Side-chain replacements in an antibody Fv against a Polaribacter Hpt domain-containing protein

The starting design is an antibody Fv that lies across a largely helical face of its target, an Hpt domain-containing protein from Polaribacter.

Target sequence: MITEQPNFTVIDKMSGGSSDVRVLILEVIKEEFPEEQKEYFYQLEQKNYKKLQEIVHKIKHKISTLGLEESYVIANNYEKNLRKESLELATDFKDILTIIENFVKKIS

Starting design: VH: EVHLLESGGNLVQPGGSLRLSCAASGFKGIVYGMSWVRQAPGKGLEWVSGVRPPGRDIDYADAVKGRFTITRDNSKNTLYLQMNSLRAEDTAIYYCAKSHYLLKYRGFDSWGQGTLVTVSS VL: DIQMTQSPSSLSASVGDRVTITCQASQDIGEETAWYQQKPGKAPELRIYDGYFYDTGVPSRFSGSGSGTDFTFTISSLQPEDIATYYCQQYQDTPFTFGPGTKVDIK

The two are predicted to dock like this:
Amino acid sequence: MITEQPNFTVIDKMSGGSSDVRVLILEVIKEEFPEEQKEYFYQLEQKNYKKLQEIVHKIKHKISTLGLEESYVIANNYEKNLRKESLELATDFKDILTIIENFVKKIS
Amino acid sequence: EVHLLESGGNLVQPGGSLRLSCAASGFKGIVYGMSWVRQAPGKGLEWVSGVRPPGRDIDYADAVKGRFTITRDNSKNTLYLQMNSLRAEDTAIYYCAKSHYLLKYRGFDSWGQGTLVTVSS
Amino acid sequence: DIQMTQSPSSLSASVGDRVTITCQASQDIGEETAWYQQKPGKAPELRIYDGYFYDTGVPSRFSGSGSGTDFTFTISSLQPEDIATYYCQQYQDTPFTFGPGTKVDIK
């Protein structure tokens, strides 16, 4: 199962060591991720593969920002599966969403 | 809702100066890439200059290096383009644009309406 | 600098036709491309990013493909509101160069 946890390695490079910029990056993630997660489950229910691909693509880049290297590979492969209208890896992707959700709650 | 509003375009003689402004709302510009893109009358799009997070990664097209300066005022969420030593070939509509994704240029997903700069004797 | 070329420079097609525009980069840029639609008198609008994806409100008839140096933008069934100039752009490295544009008209 996925045991990877968010870290600040990527965010610290992006922020250039600035704590103010780091806080702003985290604020954007806290603002955007809950709506992206909500939209993901809605479009999964609607079986809208086109919109699923875009949502997963956006979340994939947040996964990368949070230093989740193994999760990024899974999300990238899930995105490719969605292009073929396949839900393979959807359960693994759901687990990744839970990891990020818990992290977002913790930093709130 | 993202909104970008350019201002400061005007008629100016060659050798003159102008300062363009882009007021941004609906996002925090310091955590997104922002650029100036221009379009001469009847011509294509030309990237002019951009700034990336954290706000110190600044680049210019060769045609404007040394004459144009891009700055960002984070307190006003405003992007500026100081244009000096203006030439006739700088005549264009100047657009302000925001990167599509957090912290990386992945296309410009939001554009202002543009502001017209005319350099003519 | 990374140069972008586009083909054709202009085209005319009938409503319902499939339209294909190609773009070539002077070096391998992976999937770091975008396609913009610019209607007369308006600012450009992003239609395709990272080679394949589109933002909210982009019609499903628009699609993109390609990787490396060769990229394609397709309108599967041309509509009157698609009259515009279309630009490709690379964003692998600065300057973030655009293609010269393709003007699309209805016959």
């Amino acid at each position: 199962m996925i045991t990877e946890q968010p870290n600040f390695t990527v965010i610290d490079k992006m922020s250039g060591g600035s704590s103010d910029v780091r806080v702003l990056i985290l604020e954007v993630i806290k603002e955007e991720f809950p709506e992206e997660q909500k939209e993901y489950f809605y479009q999964l229910e609607q079986k809208n593969y086109k919109k699923l691909q875009e949502i997963v693509h956006k979340i994939k880049h947040k996964i990368s920002t949070l230093g989740l290297e193994e999760s990024y590979v899974i999300a990238n492969n899930y995105e490719k599966n969605l292009r073929k209208e396949s839900l393979e890896l959807a359960t693994d992707f759901k687990d990744i969403l839970t990891i990020i959700e818990n992290f977002v709650k913790k930093i709130s | 809702e993202v909104h970008l509003l350019e201002s400061g375009g005007n008629l100016v003689q060659p050798g003159g100066s102008l300062r363009l402004s882009c007021a941004a709302s609906g996002f925090k510009g310091i955590v997104y890439g922002m650029s100036w893109v221009r379009q001469a009358p009847g011509k294509g799009l030309e990237w002019v200059s951009g700034v990336r997070p954290p706000g110190r990664d600044i680049d210019y097209a060769d045609a404007v290096k040394g004459r144009f300066t891009i700055t960002r005022d984070n307190s006003k969420n405003t992007l500026y383009l100081q244009m000096n030593s203006l030439r006739a070939e700088d005549t264009a509509i100047y657009y302000c644009a925001k990167s599509h994704y957090l912290l990386k240029y992945r296309g410009f997903d939001s554009w202002g309406q543009g502001t017209l700069v005319t350099v003519s004797s | 600098d990374i140069q972008m070329t586009q083909s054709p420079s202009s085209l005319s097609a009938s409503v319902g036709d499939r339209v294909t525009i190609t773009c070539q980069a002077s070096q391998d840029i992976g999937e770091e491309t975008a396609w913009y639609q610019q209607k007369p008198g308006k600012a450009p609008e992003l239609r395709i990013y990272d080679g394949y994806f589109y933002d909210t409100g982009v019609p499903s008839r628009f699609s993109g493909s390609g990787s490396g140096t060769d990229f394609t933008f397709t309108i599967s069934s041309l509509q009157p509101e698609d009259i515009a100039t279309y630009y490709c752009q690379q964003y692998q490295d600065t300057p973030f160069t655009f293609g010269p544009g393709t003007k699309v008209d209805i016959k």

Binder residues are marked HC (heavy chain) or LC (light chain), and unmarked residues belong to the target. Numbering is sequential along each chain, not by an antibody scheme.

The HC loops cover a hydrophobic patch formed by Met14, Val21, Leu24, Ile25 and Val28. LC CDR2 meets a more polar stretch around Gln53, Glu54, His57, Glu79 and Arg83. However plausible, all structures and binding effects here are computed rather than measured.

1. LC Y49F and LC F53L replace a framework tyrosine that hydrogen-bonds to Glu54 and rests on His57, and a CDR2 phenylalanine lying against Gln53, His57 and Glu79. Predicted affinity is maintained relative to the starting design, which remains the current lead. LC Phe49 keeps His57 but lacks the bonding hydroxyl, and LC Leu53 only grazes Glu54. The thinner contacts do not explain the tie.

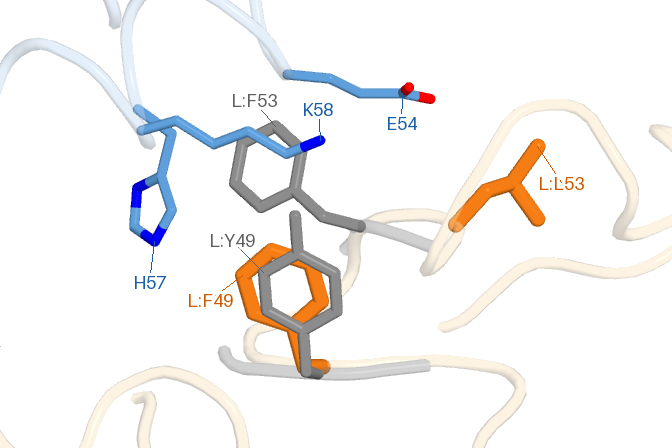
LC Y49F and F53L near target Glu54, His57 and Lys58, with the old binder overlaid on the new pose (old side chains gray, new orange, target blue). Only one of the repeated predictions is pictured each time, with dashes for its possible hydrogen bonds; the discussion ignores those that don't recur across predictions.

2. HC P54Q replaces a CDR2 proline that sits against Ser15. Modelling places this candidate below the current lead. The glutamine reaches Val21 instead, and HC Leu103 loses Ile25. A longer side chain may fit poorly here and disturb neighbouring packing.

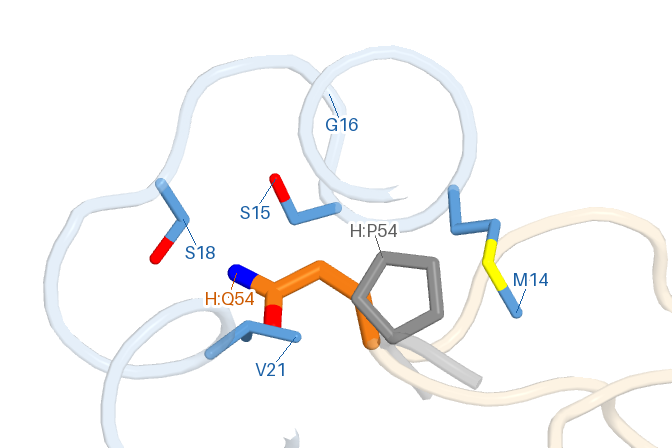
HC P54Q near target Met14, Ser15 and Val21.

3. HC K28H and LC Y52R replace a CDR1 lysine that brushes Leu24 and Glu27, and a CDR2 tyrosine resting on Arg83. The pair is predicted to outperform the current lead and is carried forward. HC His28 settles against Leu24, while LC Arg52 stays on Arg83 despite their like charges. The histidine's packing may outweigh that repulsion, but neither replacement is tested alone.

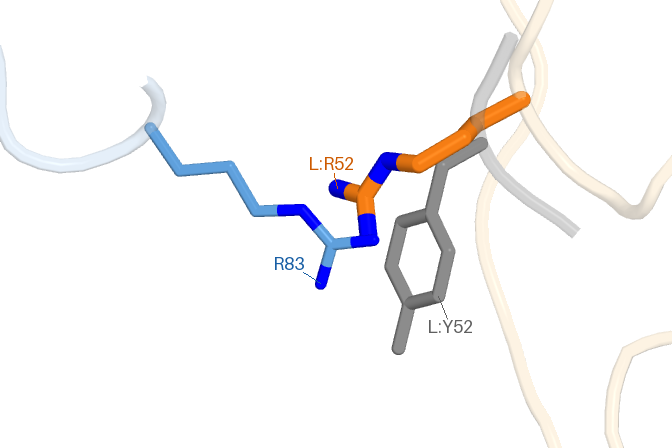
LC Y52R beside target Arg83.

4. LC F53Y adds a hydroxyl to a ring that now touches Gln53, Glu54 and His57. This candidate is expected to bind better and becomes the current lead. The tyrosine keeps those contacts and hydrogen-bonds to Glu79 and Arg83. The gain probably comes from reaching polar partners without giving up ring packing.

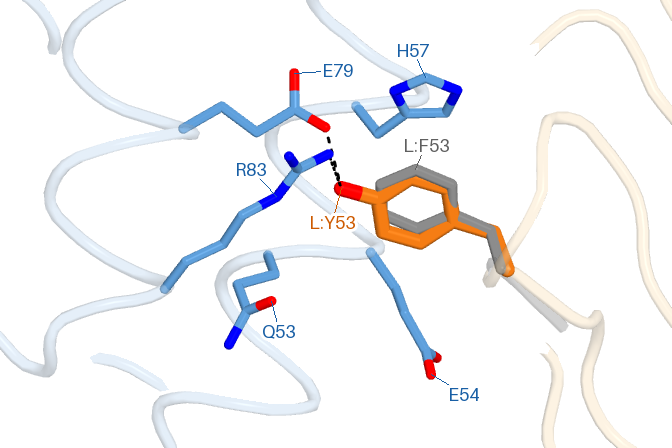
LC F53Y among target Gln53, Glu54, His57, Glu79 and Arg83.

5. HC K104E reverses the charge of a CDR3 residue that just reaches Ser64. In summary, the prediction is a neutral change, and it is not kept. The glutamate lies against His61. Since either charge serves, this position seems to contribute little electrostatically.

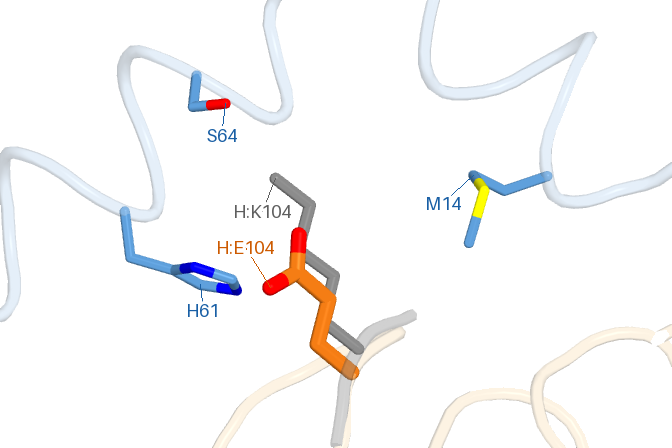
HC K104E near target Met14, His61 and Ser64.

6. HC L103D puts an acid in place of a CDR3 leucine contacting Met14 and Ile25. Per the model, it probably does not alter affinity, so the leucine stays. The aspartate retains only Met14, and a salt bridge from LC Asp55 to Lys58 disappears. The contacts leave it unclear why these losses are tolerated.

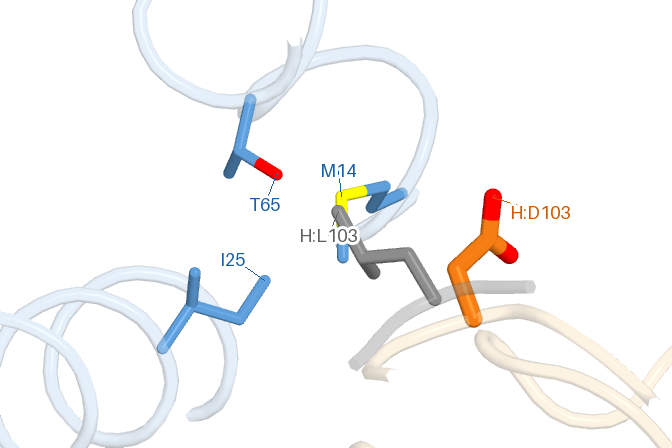
HC L103D near target Met14, Ile25 and Thr65.

7. HC H100R and HC Y101L replace a CDR3 histidine with no lasting target contact, and a tyrosine that hydrogen-bonds to His57 and leans on His61. Computed affinity is maintained, and the current lead stands. Neither new residue engages the target steadily. HC Leu103 loses Ile25 and LC Tyr54 loses its bond to Lys50, while LC Tyr49 gains packing against His57, perhaps in partial compensation.

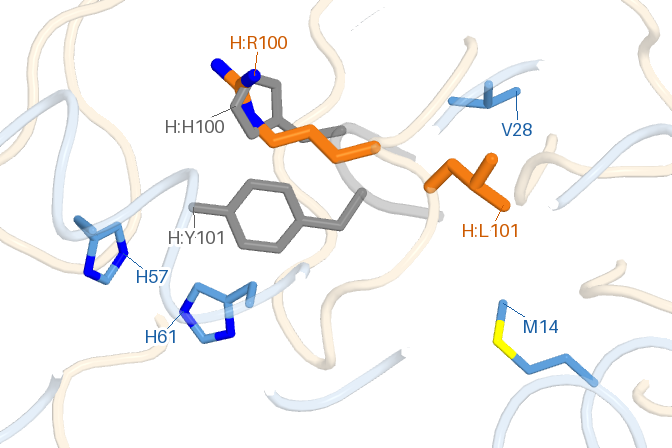
HC H100R and Y101L with target Met14, Val28, His57 and His61.

8. HC P54L replaces the proline, which now touches both Met14 and Ser15. The prediction puts it below the current lead. Leucine contacts Met14 and Val21, and LC Tyr49 gains a bond to Glu54, but HC Ile30 loses Val21 and HC Val31 loses Leu24 and Ile25. As with glutamine, extra bulk appears to unseat nearby hydrophobic contacts.

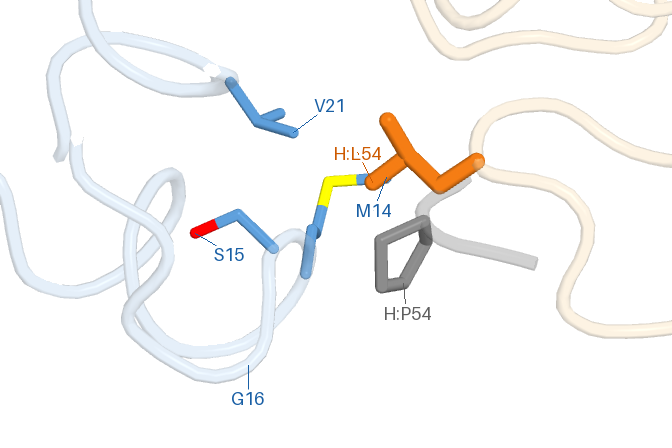
HC P54L near target Met14, Ser15 and Val21.

9. HC L102P and LC D50I replace a CDR3 leucine resting on Val28, and a CDR2 aspartate that lies against His57 and hydrogen-bonds to it. The pair is predicted to underperform the current lead by a wide margin. No reliable binding arrangement emerges. Proline may distort the loop, and an isoleucine side chain cannot hydrogen-bond, but their effects cannot be separated.

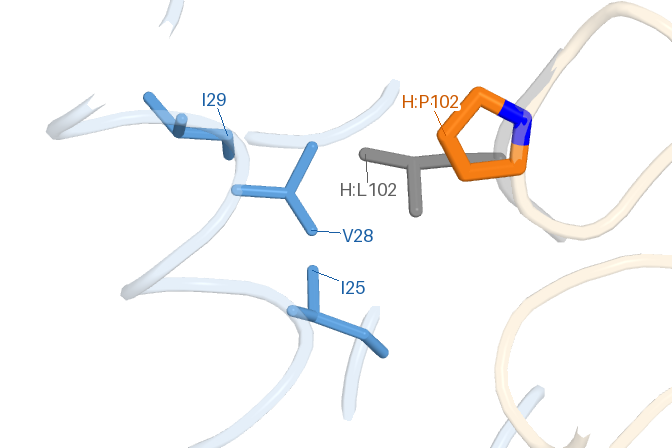
HC L102P overlaid on the earlier design's pose, near target Ile25, Val28 and Ile29.

10. HC V31G removes a CDR1 side chain nestled against Leu24 and Ile25. This candidate is expected to bind far worse. Glycine makes no stable contact, and LC Tyr54 loses its bond to Lys50. Neighbours find new partners (HC His28 with Val28, HC Ile30 with Leu24, HC Tyr32 with Glu32), but apparently cannot make up for the valine's hydrophobic fit.

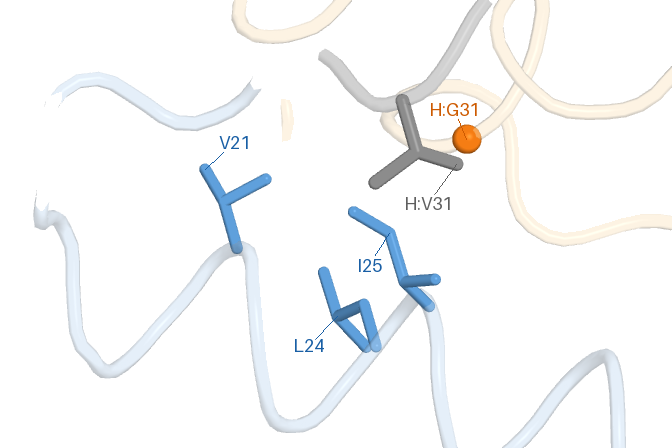
HC V31G near target Val21, Leu24 and Ile25.

11. LC Y53K replaces the tyrosine that covers Gln53, Glu54 and His57 and bonds to Glu79 and Arg83. The computed result is a large setback. The binder can no longer be placed with confidence. A flexible lysine probably cannot reproduce the ring's packing, and its charge may repel Arg83.

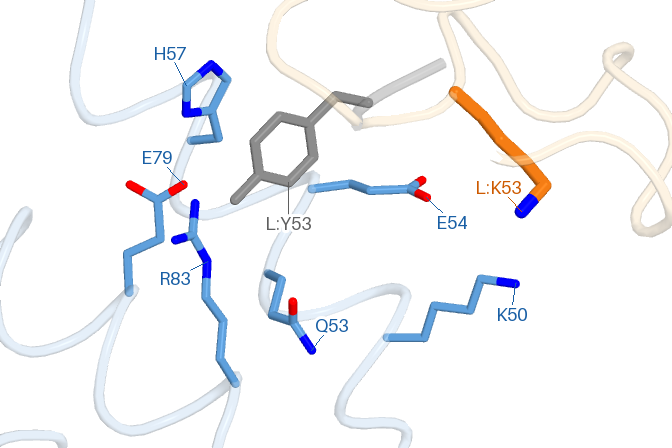
LC Y53K overlaid on the earlier design's pose, near target Gln53, Glu54, His57, Glu79 and Arg83.

12. HC L102A and LC Y53R shorten the leucine on Val28 and replace the same tyrosine, bonded to Glu79 and Arg83. Per the model, the pair probably lowers affinity sharply. The complex is too uncertain for contacts to be read. By analogy with lysine, losing the tyrosine could be enough, so the alanine's share is unknown.

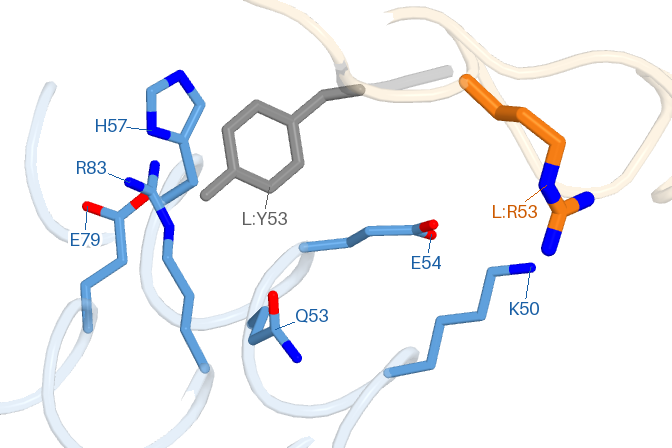
LC Y53R overlaid on the earlier design's pose, near target Gln53, Glu54, His57, Glu79 and Arg83.

13. LC D50G removes the aspartate side chain that touches and hydrogen-bonds to His57. Predicted affinity decreases relative to the current lead. Glycine has no lasting hold on the target, and LC Tyr54 loses its bond to Lys50. HC Tyr32 gains Val28 and LC Tyr49 bonds to Glu54, but the lost His57 interaction seems to matter more.

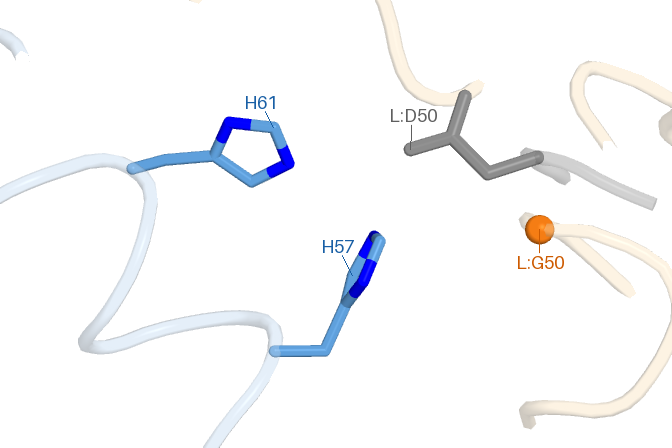
LC D50G near target His57 and His61.

14. LC Y53L puts an aliphatic side chain where tyrosine spans Gln53, Glu54, His57, Glu79 and Arg83. Modelling ranks it below the current lead. Leucine contacts only Lys50, which LC Tyr54 releases, and LC Arg52 shifts from Arg83 to His57, near the like-charged Lys60. Leucine was tolerated in candidate 1, plausibly because the phenylalanine it replaced had no hydrogen bonds to lose.

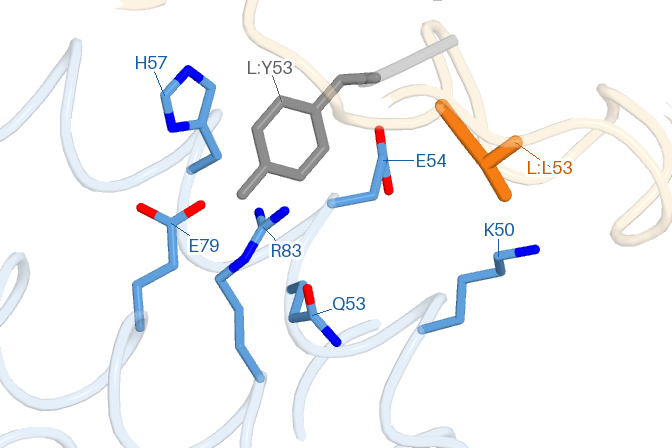
LC Y53L with target Lys50, His57, Glu79 and Arg83.

15. LC Y49L replaces the framework tyrosine, which now only skims His57 and Lys58. It is predicted to fall far short of the current lead. Leucine makes no steady contact, and LC Tyr53 loses Gln53, His57 and its bond to Glu79. HC Tyr101 and LC Arg52 gain packing on His57, and HC Tyr32 bonds to Glu32, without offsetting this. Since phenylalanine was tolerated in candidate 1, an aromatic ring here may brace LC Tyr53.

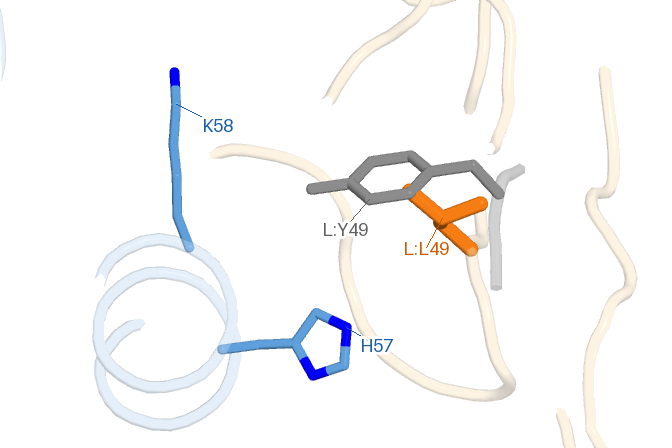
LC Y49L near target His57 and Lys58.

16. LC Y54S shrinks a CDR2 tyrosine that lies against Lys50 and hydrogen-bonds to it. In summary, the prediction is an improvement, and this candidate becomes the current lead. Serine only brushes Glu54, while HC Tyr101 trades its bond to His57 for packing against Lys58. The smaller residue may let the interface settle, though the contacts do not clearly explain the gain.

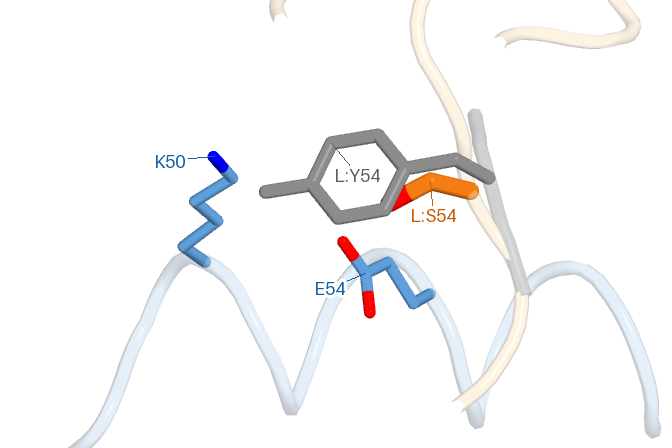
LC Y54S near target Lys50 and Glu54.

17. HC Y101N replaces the CDR3 ring now resting on Lys58 and His61. Per the model, affinity probably does not change, and the tyrosine stays. Asparagine keeps only His61. Together with candidate 7, this suggests that the ring is dispensable.

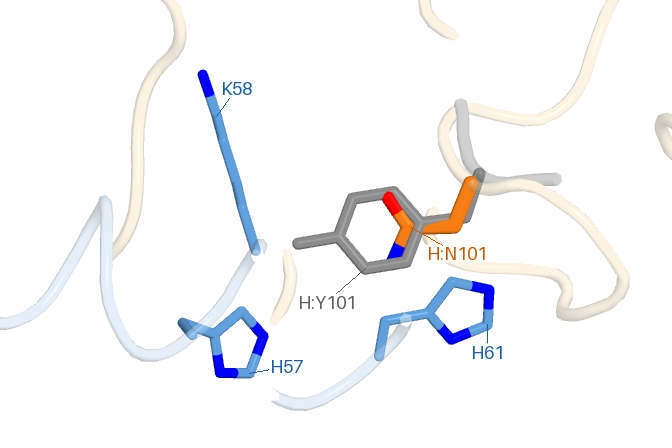
HC Y101N near target His57, Lys58 and His61.

18. HC P54A replaces the proline against Met14 and Ser15. Predicted affinity is maintained, and the current lead stands. Alanine keeps the Ser15 contact and, unlike glutamine and leucine, does not press on Val21. Small size therefore seems to matter more than the proline ring.

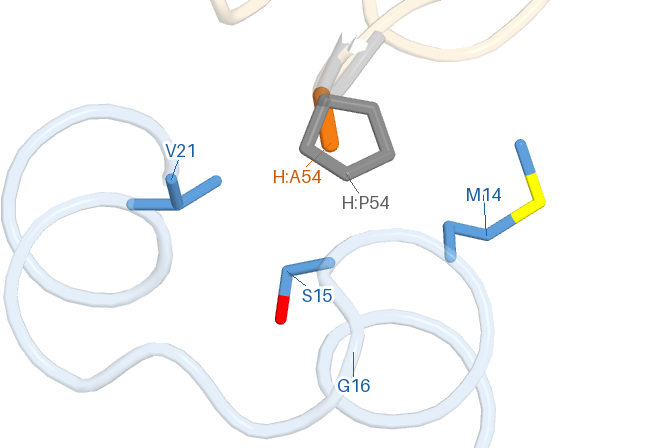
HC P54A near target Met14, Ser15 and Val21.

The best design overall is candidate 16, carrying HC K28H with LC Y52R, F53Y and Y54S. It is predicted to bind far better than the starting design, and its interface is modelled with confidence.

Final design: VH: EVHLLESGGNLVQPGGSLRLSCAASGFHGIVYGMSWVRQAPGKGLEWVSGVRPPGRDIDYADAVKGRFTITRDNSKNTLYLQMNSLRAEDTAIYYCAKSHYLLKYRGFDSWGQGTLVTVSS VL: DIQMTQSPSSLSASVGDRVTITCQASQDIGEETAWYQQKPGKAPELRIYDGRYSDTGVPSRFSGSGSGTDFTFTISSLQPEDIATYYCQQYQDTPFTFGPGTKVDIK

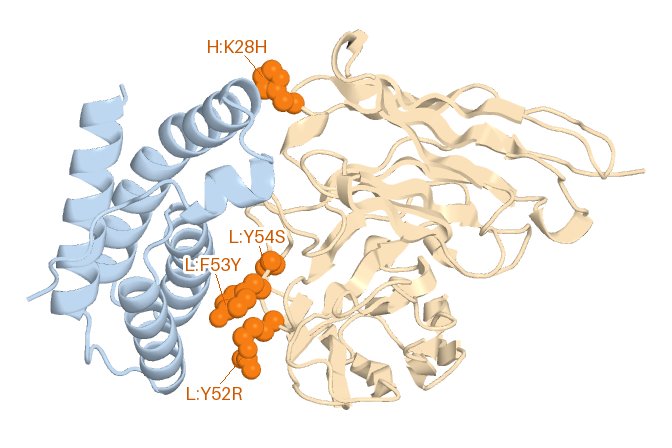
The final complex, with the target pale blue, the binder pale orange and the side chains that differ from the start as orange spheres.

On the target's polar stretch, the predictions favor tyrosine at LC 53, with its ring against Gln53, Glu54 and His57 and its hydroxyl reaching Glu79 and Arg83. They also favor an aromatic residue at LC 49, aspartate at LC 50 to bond with His57, and serine over tyrosine at LC 54. Salt bridges from LC Glu31 to Arg83 and from LC Asp55 to Lys58 complete this side, though neither is tested directly.

On the hydrophobic patch, they favor a nonpolar side chain such as valine at HC 31, against Leu24 and Ile25, and a compact proline or alanine at HC 54. HC His28 and LC Arg52 are supported only as a pair. HC Leu102 on Val28 is prudent to keep, although its role is never isolated, while HC 100, 101, 103 and 104 tolerate the replacements tried.

The predictions argue against glycine at HC 31 or LC 50, bulk at HC 54, and non-aromatic residues at LC 49 or LC 53.